Client: The target is curli assembly protein CsgC from Salmonella arizonae: ALSNQITFITTQQGDIYTVIPQVILSEPCVCQVQILSVRNGTWGQSHTQQKQTLSLPANQPIELSRLSVNISSEDSVKIILTVSNGQSLHLSQQWPSSAR

The starting minibinder is: SKLEVKKELKKKGGAIVRIKIVIEPDKISVKIIVEGMSEGDEVKVEIKIKNKKTKEKYIPKLIPKVDKNNYPFYFIVETNQPGIKPEDFEIEIN

A model of the two together, with the target as the first chain:
Amino acid sequence: ALSNQITFITTQQGDIYTVIPQVILSEPCVCQVQILSVRNGTWGQSHTQQKQTLSLPANQPIELSRLSVNISSEDSVKIILTVSNGQSLHLSQQWPSSAR
Amino acid sequence: SKLEVKKELKKKGGAIVRIKIVIEPDKISVKIIVEGMSEGDEVKVEIKIKNKKTKEKYIPKLIPKVDKNNYPFYFIVETNQPGIKPEDFEIEIN
């Protein structure tokens, strides 16, 4: 069985970035999924929050969302994904990774 | 079947906000484009999407502020939502 894991698939077309949060769980989960995004730059600031309860299967990658935003070299964006069953399962990961 | 909402808002200072929301059986999509902002302008857009049966809400909030004239502000979100029925949703745009 695979370990629990959050990944972010990214693509870029011009100055438009598309980020796709995915999760792989070792066991099925009825989980609370929260996605927060914050974008800062000379253009201004934006933020979103998505929160939902999902029935997630085990052992396959599941796309949770797809976010597209125009980002110039002067901008930053941060996306935080949290997956929790309210008990022992709590996963959190951000994009971009700070350890990059 | 799908639910599609398009709206255009004209803001003080000449900025134009174009919004397209599409709810399909497996996906909710929100597209917001802001054009025509002047340096120092602030535009607030708030969208509330509510499923009347589950009571779950999606509240994208966008507060763009630009330092450069006429640079379009572009924001698109698509969220996978298996098993939804578009007719169960309400949409409010402010």

Consultant: All structures and outcomes here are computed predictions about the interface, not measurements.

Client: What's the verdict on Y74F in the binder?

Consultant: Neutral: predicted binding is about unchanged. Phenylalanine keeps tyrosine's packing and backbone hydrogen bond with target N70 and also meets target I16 and V69, so the hydroxyl seems dispensable. The starting design remains the baseline.

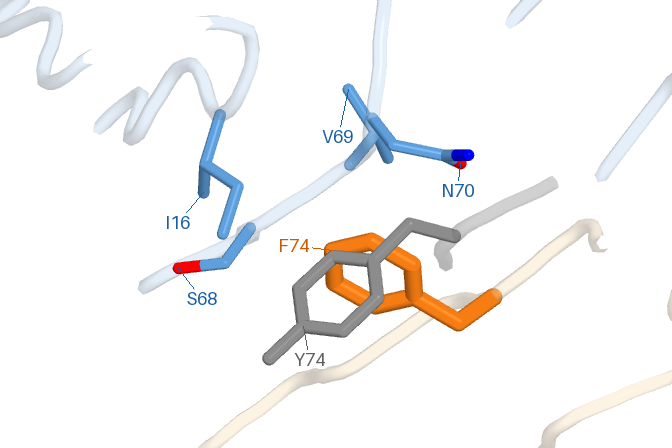
Y74F near target I16, S68, V69 and N70, with the old side chain gray, the new orange and target residues blue. Dashes in these pictures mark polar contacts in a single prediction; only those that persist from model to model count as bonds in the text.

Client: Do P64Y, K65T and I76T together strengthen binding?

Consultant: No, predicted binding stays about the same. Tyrosine rests on target W43, which proline only grazed, but binder position 65 loses its backbone hydrogen bonds to target W43 and G44, and position 76 stops packing against target S68. Gains and losses may cancel.

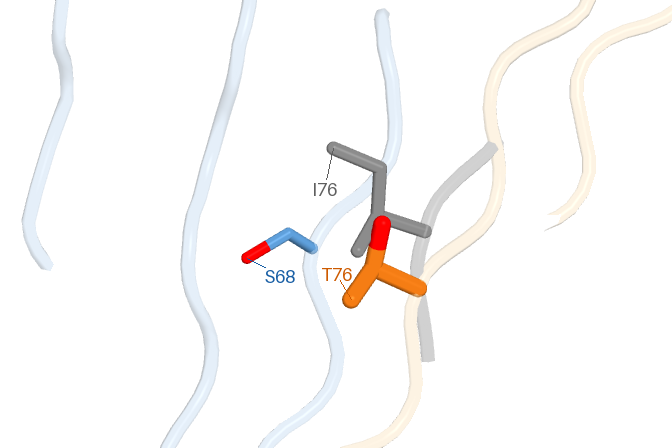
I76T beside target S68.

Client: Does F75T leave affinity intact?

Consultant: No, predicted affinity drops slightly. Phenylalanine lay against target T48, whereas threonine only brushes it, probably because it is too short.

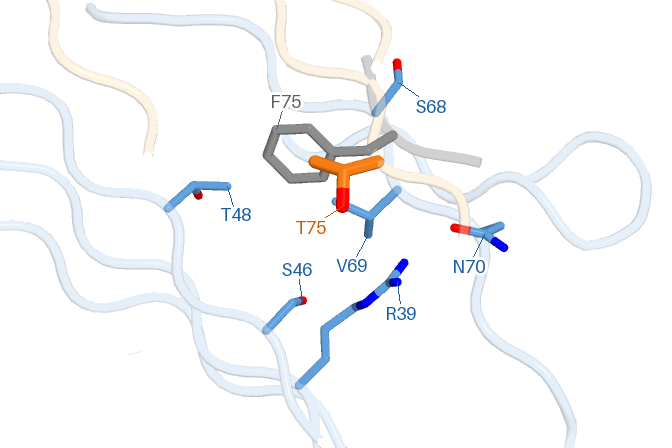
F75T amid target R39, S46, T48 and N70.

Client: For my report, what is the expected effect of K65Q?

Consultant: It is expected to diminish binding. Lysine's backbone bonded to target W43 and G44, but this design cannot be placed reliably on the target, so the cause is uncertain.

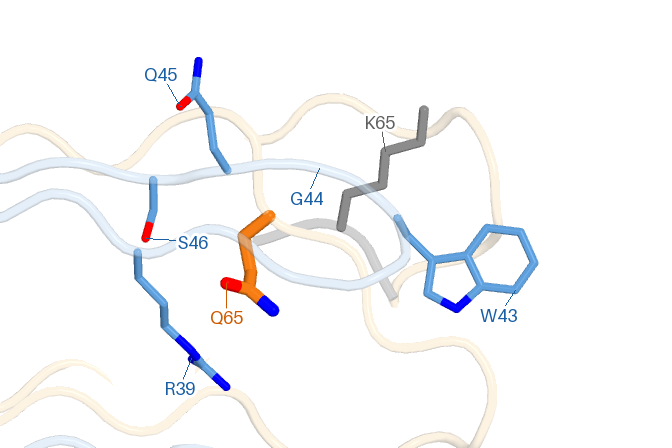
K65Q near target W43, G44 and Q45.

Client: Is the interaction likely to be reinforced by Y58Q?

Consultant: No, likely left as is. Tyrosine skimmed target K51 and Q52, while glutamine settles against target Q50. Elsewhere, binder N80 loses a hydrogen bond to target E63, perhaps offsetting that. The baseline is still the starting design.

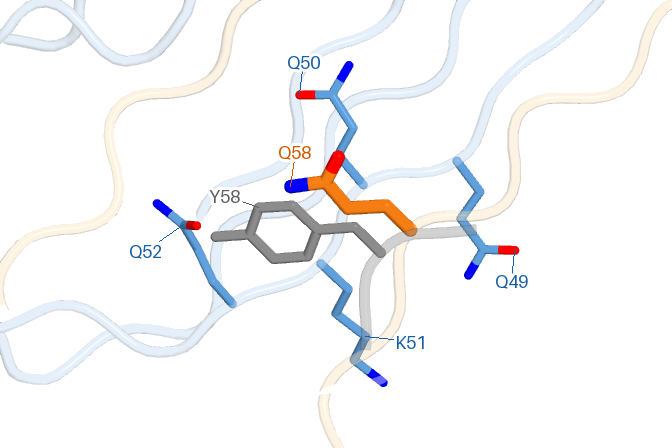
Y58Q alongside target Q50, K51 and Q52.

Client: Does the design with P64L, F75Q and V77T hold on more tightly?

Consultant: Seemingly yes, in the prediction, and it becomes the baseline. Leucine reaches target S46, where proline offered little contact. Glutamine keeps phenylalanine's contact with target T48, adds a hydrogen bond to it, and touches target L67 and V69. Threonine trades valine's contact with target L67 for a hydrogen bond to target Q50. Polar side chains plausibly suit this polar patch, though no substitution can be credited alone.

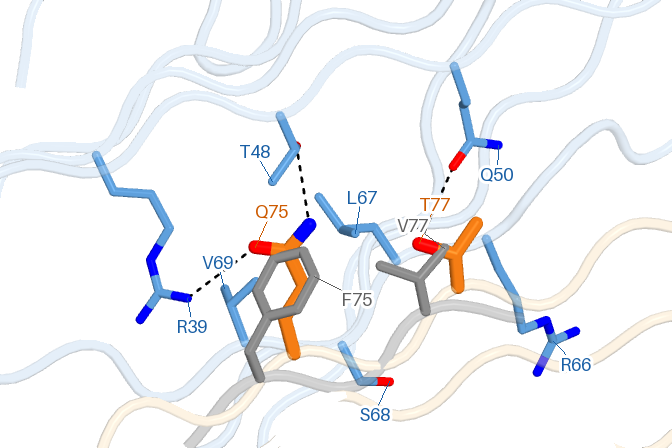
F75Q and V77T with target T48, Q50, L67 and V69.

Client: What's the verdict on I76K?

Consultant: Favourable: predicted binding improves greatly, making this the baseline. Both residues make the same backbone hydrogen bond with target S68, so local contacts don't explain the gain. Elsewhere, binder Y74 gains backbone pairing with target N70, and binder Q81 meets target L54. The strand may simply sit better.

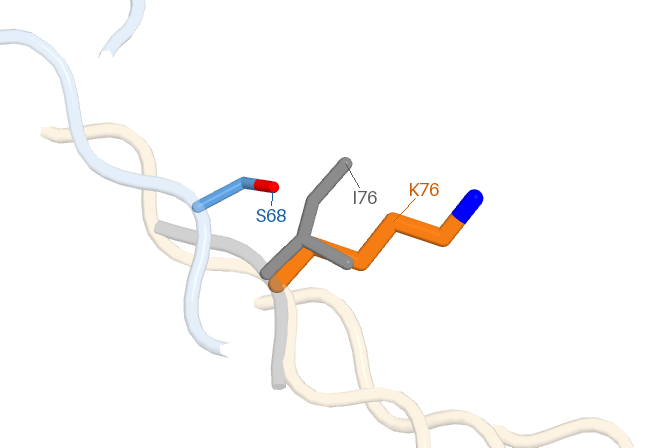
I76K beside target S68.

Client: Do P60L and T79I strengthen binding?

Consultant: Yes, predicted binding strengthens, and both join the baseline. Proline hardly reached the target, whereas leucine covers target T48 and Q50. Isoleucine exchanges threonine's hydrogen bond to target S65 for packing against target Q52. Proline lacks a backbone NH and fits strands poorly, so removing it may help, but the two effects aren't separated.

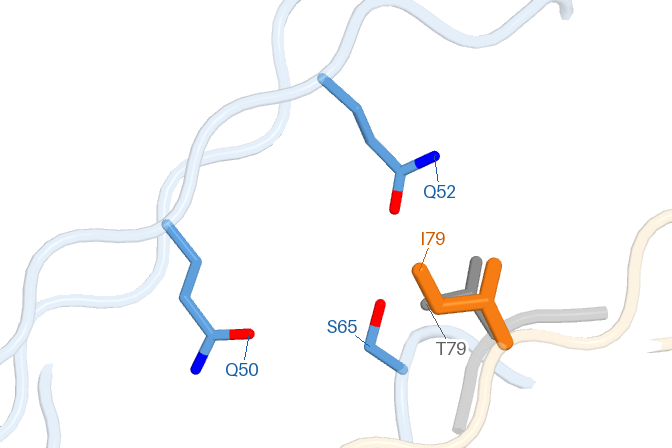
T79I among target Q50, Q52 and S65.

Client: Do Y71K and F73D leave affinity intact?

Consultant: No, predicted affinity drops. Lysine retains tyrosine's contact with target W43, adding a hydrogen bond to target S72 and a salt bridge to target D75. Aspartate forms a salt bridge with target R39, but phenylalanine's packing against target R39 and S46 disappears. Charges must shed water to pair, so they may not repay the loss of the rings.

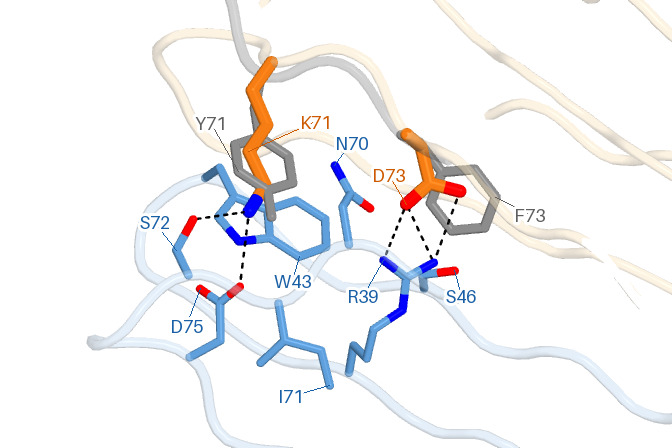
Y71K and F73D with target R39, W43, S46, S72 and D75.

Client: Briefly, what is the expected effect of L60T?

Consultant: Essentially none is expected. Threonine keeps leucine's contact with target T48 and loses that with target Q50, but hydrogen-bonds to the backbone of target H47. Leucine is apparently not essential, though the baseline keeps it.

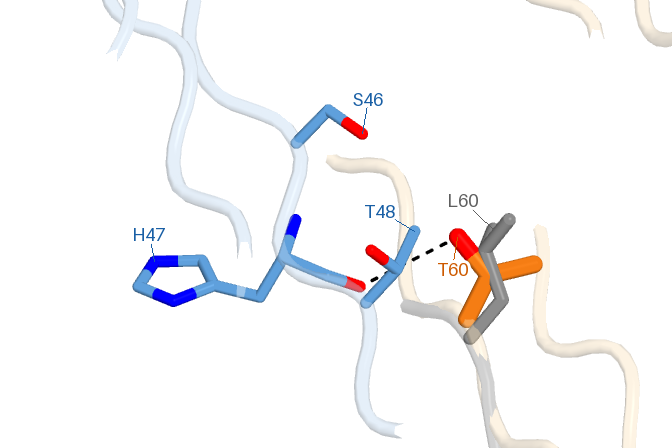
L60T near target S46, H47 and T48, with the old binder laid onto the new pose.

Client: Are Y74F, K76Y and Q81L likely to reinforce the interaction?

Consultant: No, they likely undermine it. Binder position 74 keeps its packing but loses backbone pairing with target N70. The new tyrosine adds packing against target S68, while leucine, like glutamine, scarcely touches the target. Binder E78 also ends up near target E63, a possible repulsion. Y74F alone was neutral on an earlier baseline, which tentatively implicates the other two.

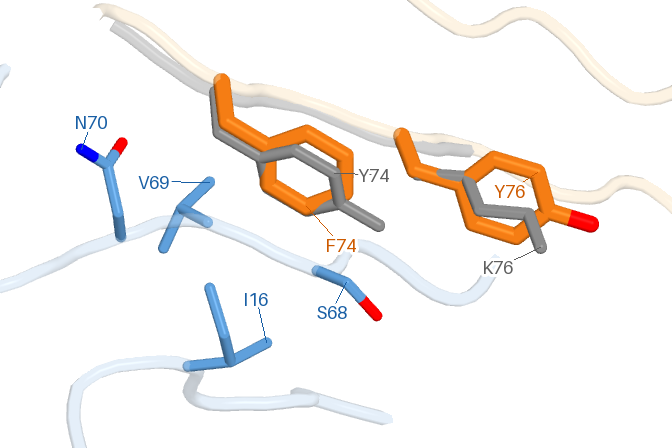
Y74F and K76Y with target I16, S68, V69 and N70.

Client: Does the F73M design grip more tightly?

Consultant: Seemingly not; its modelled grip loosens. The binder adopts a different pose, with methionine against target Q50 and Q52, whereas phenylalanine lay on target R39 and S46. The flat ring may anchor the alignment better than a flexible chain.

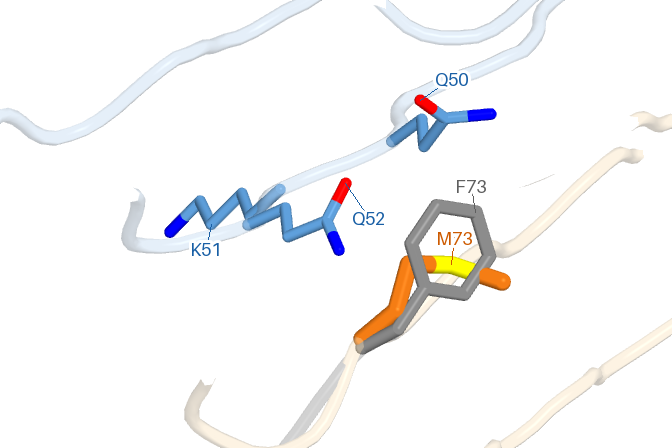
F73M near target Q50, K51 and Q52, with the old binder laid onto the new pose.

Client: What's the verdict on D67V?

Consultant: Neutral, with predicted binding about unchanged. In this binder loop, either residue pairs with target W43 through the backbone and rests on target G44, so the charge seems unimportant.

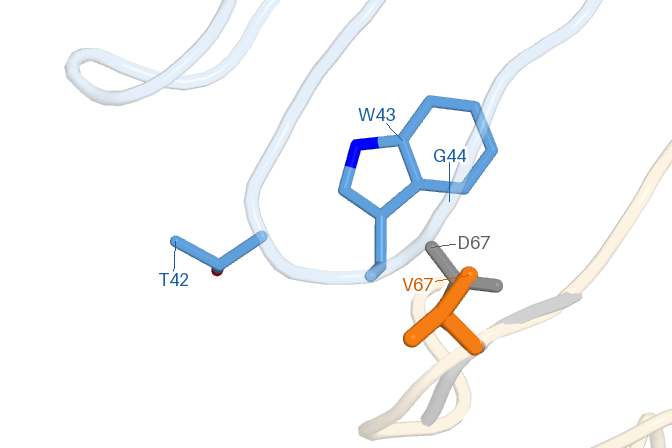
D67V beside target T42, W43 and G44.

Client: Do K65M, D67L and T77Y strengthen binding?

Consultant: No, predicted binding stays similar, and the baseline stands. Methionine and leucine preserve the backbone bonds to target Q45 and W43. Tyrosine hydrogen-bonds to target T48 instead of Q50 and lies against target T48, Q50 and L67. Binder Q75 loses its packing on target T48 and L67, suggesting contacts are merely redistributed.

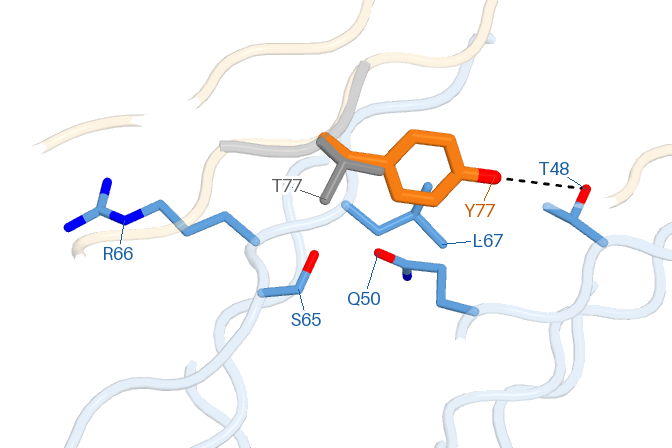
T77Y among target T48, Q50 and L67.

Client: Which design is best overall?

Consultant: The one carrying P60L, P64L, F75Q, I76K, V77T and T79I, predicted to bind far better than the start: SKLEVKKELKKKGGAIVRIKIVIEPDKISVKIIVEGMSEGDEVKVEIKIKNKKTKEKYILKLILKVDKNNYPFYQKTEINQPGIKPEDFEIEIN

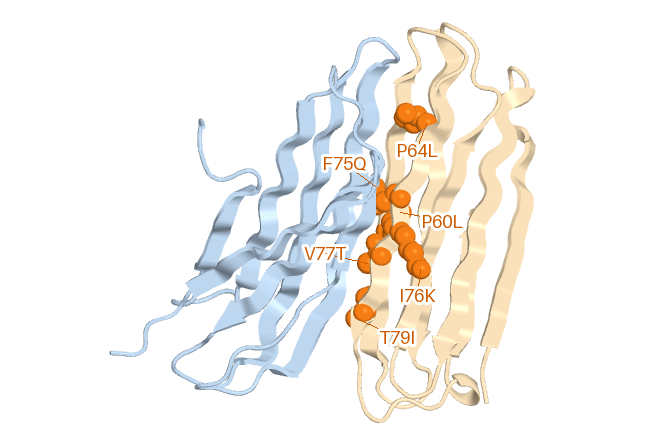
The final complex, target pale blue and binder pale orange, with side chains that differ from the start as orange spheres.

Client: What does this target want from a binder?

Consultant: The predictions favor backbone pairing along two binder strands. Binder positions 59, 61, 63 and 65 pair with target K51, Q49, H47 and Q45, and binder positions 74, 76 and 78 with target N70, S68 and R66.

Among binder side chains, lysine at 76 has the clearest individual support. The predictions also favor aromatic rings at 73 and 74, and leucine or threonine at 60. Support from combined substitutions extends to hydrogen-bonding residues at 75 and 77, facing target T48 and Q50, and to aliphatic packing at 64 and 79.

They argue against threonine at 75, methionine at 73, and swapping the rings at 71 and 73 for charges, even when salt bridges form. More tentatively, they disfavor prolines at 60 and 64, glutamine at 65, and combining K76Y with Q81L.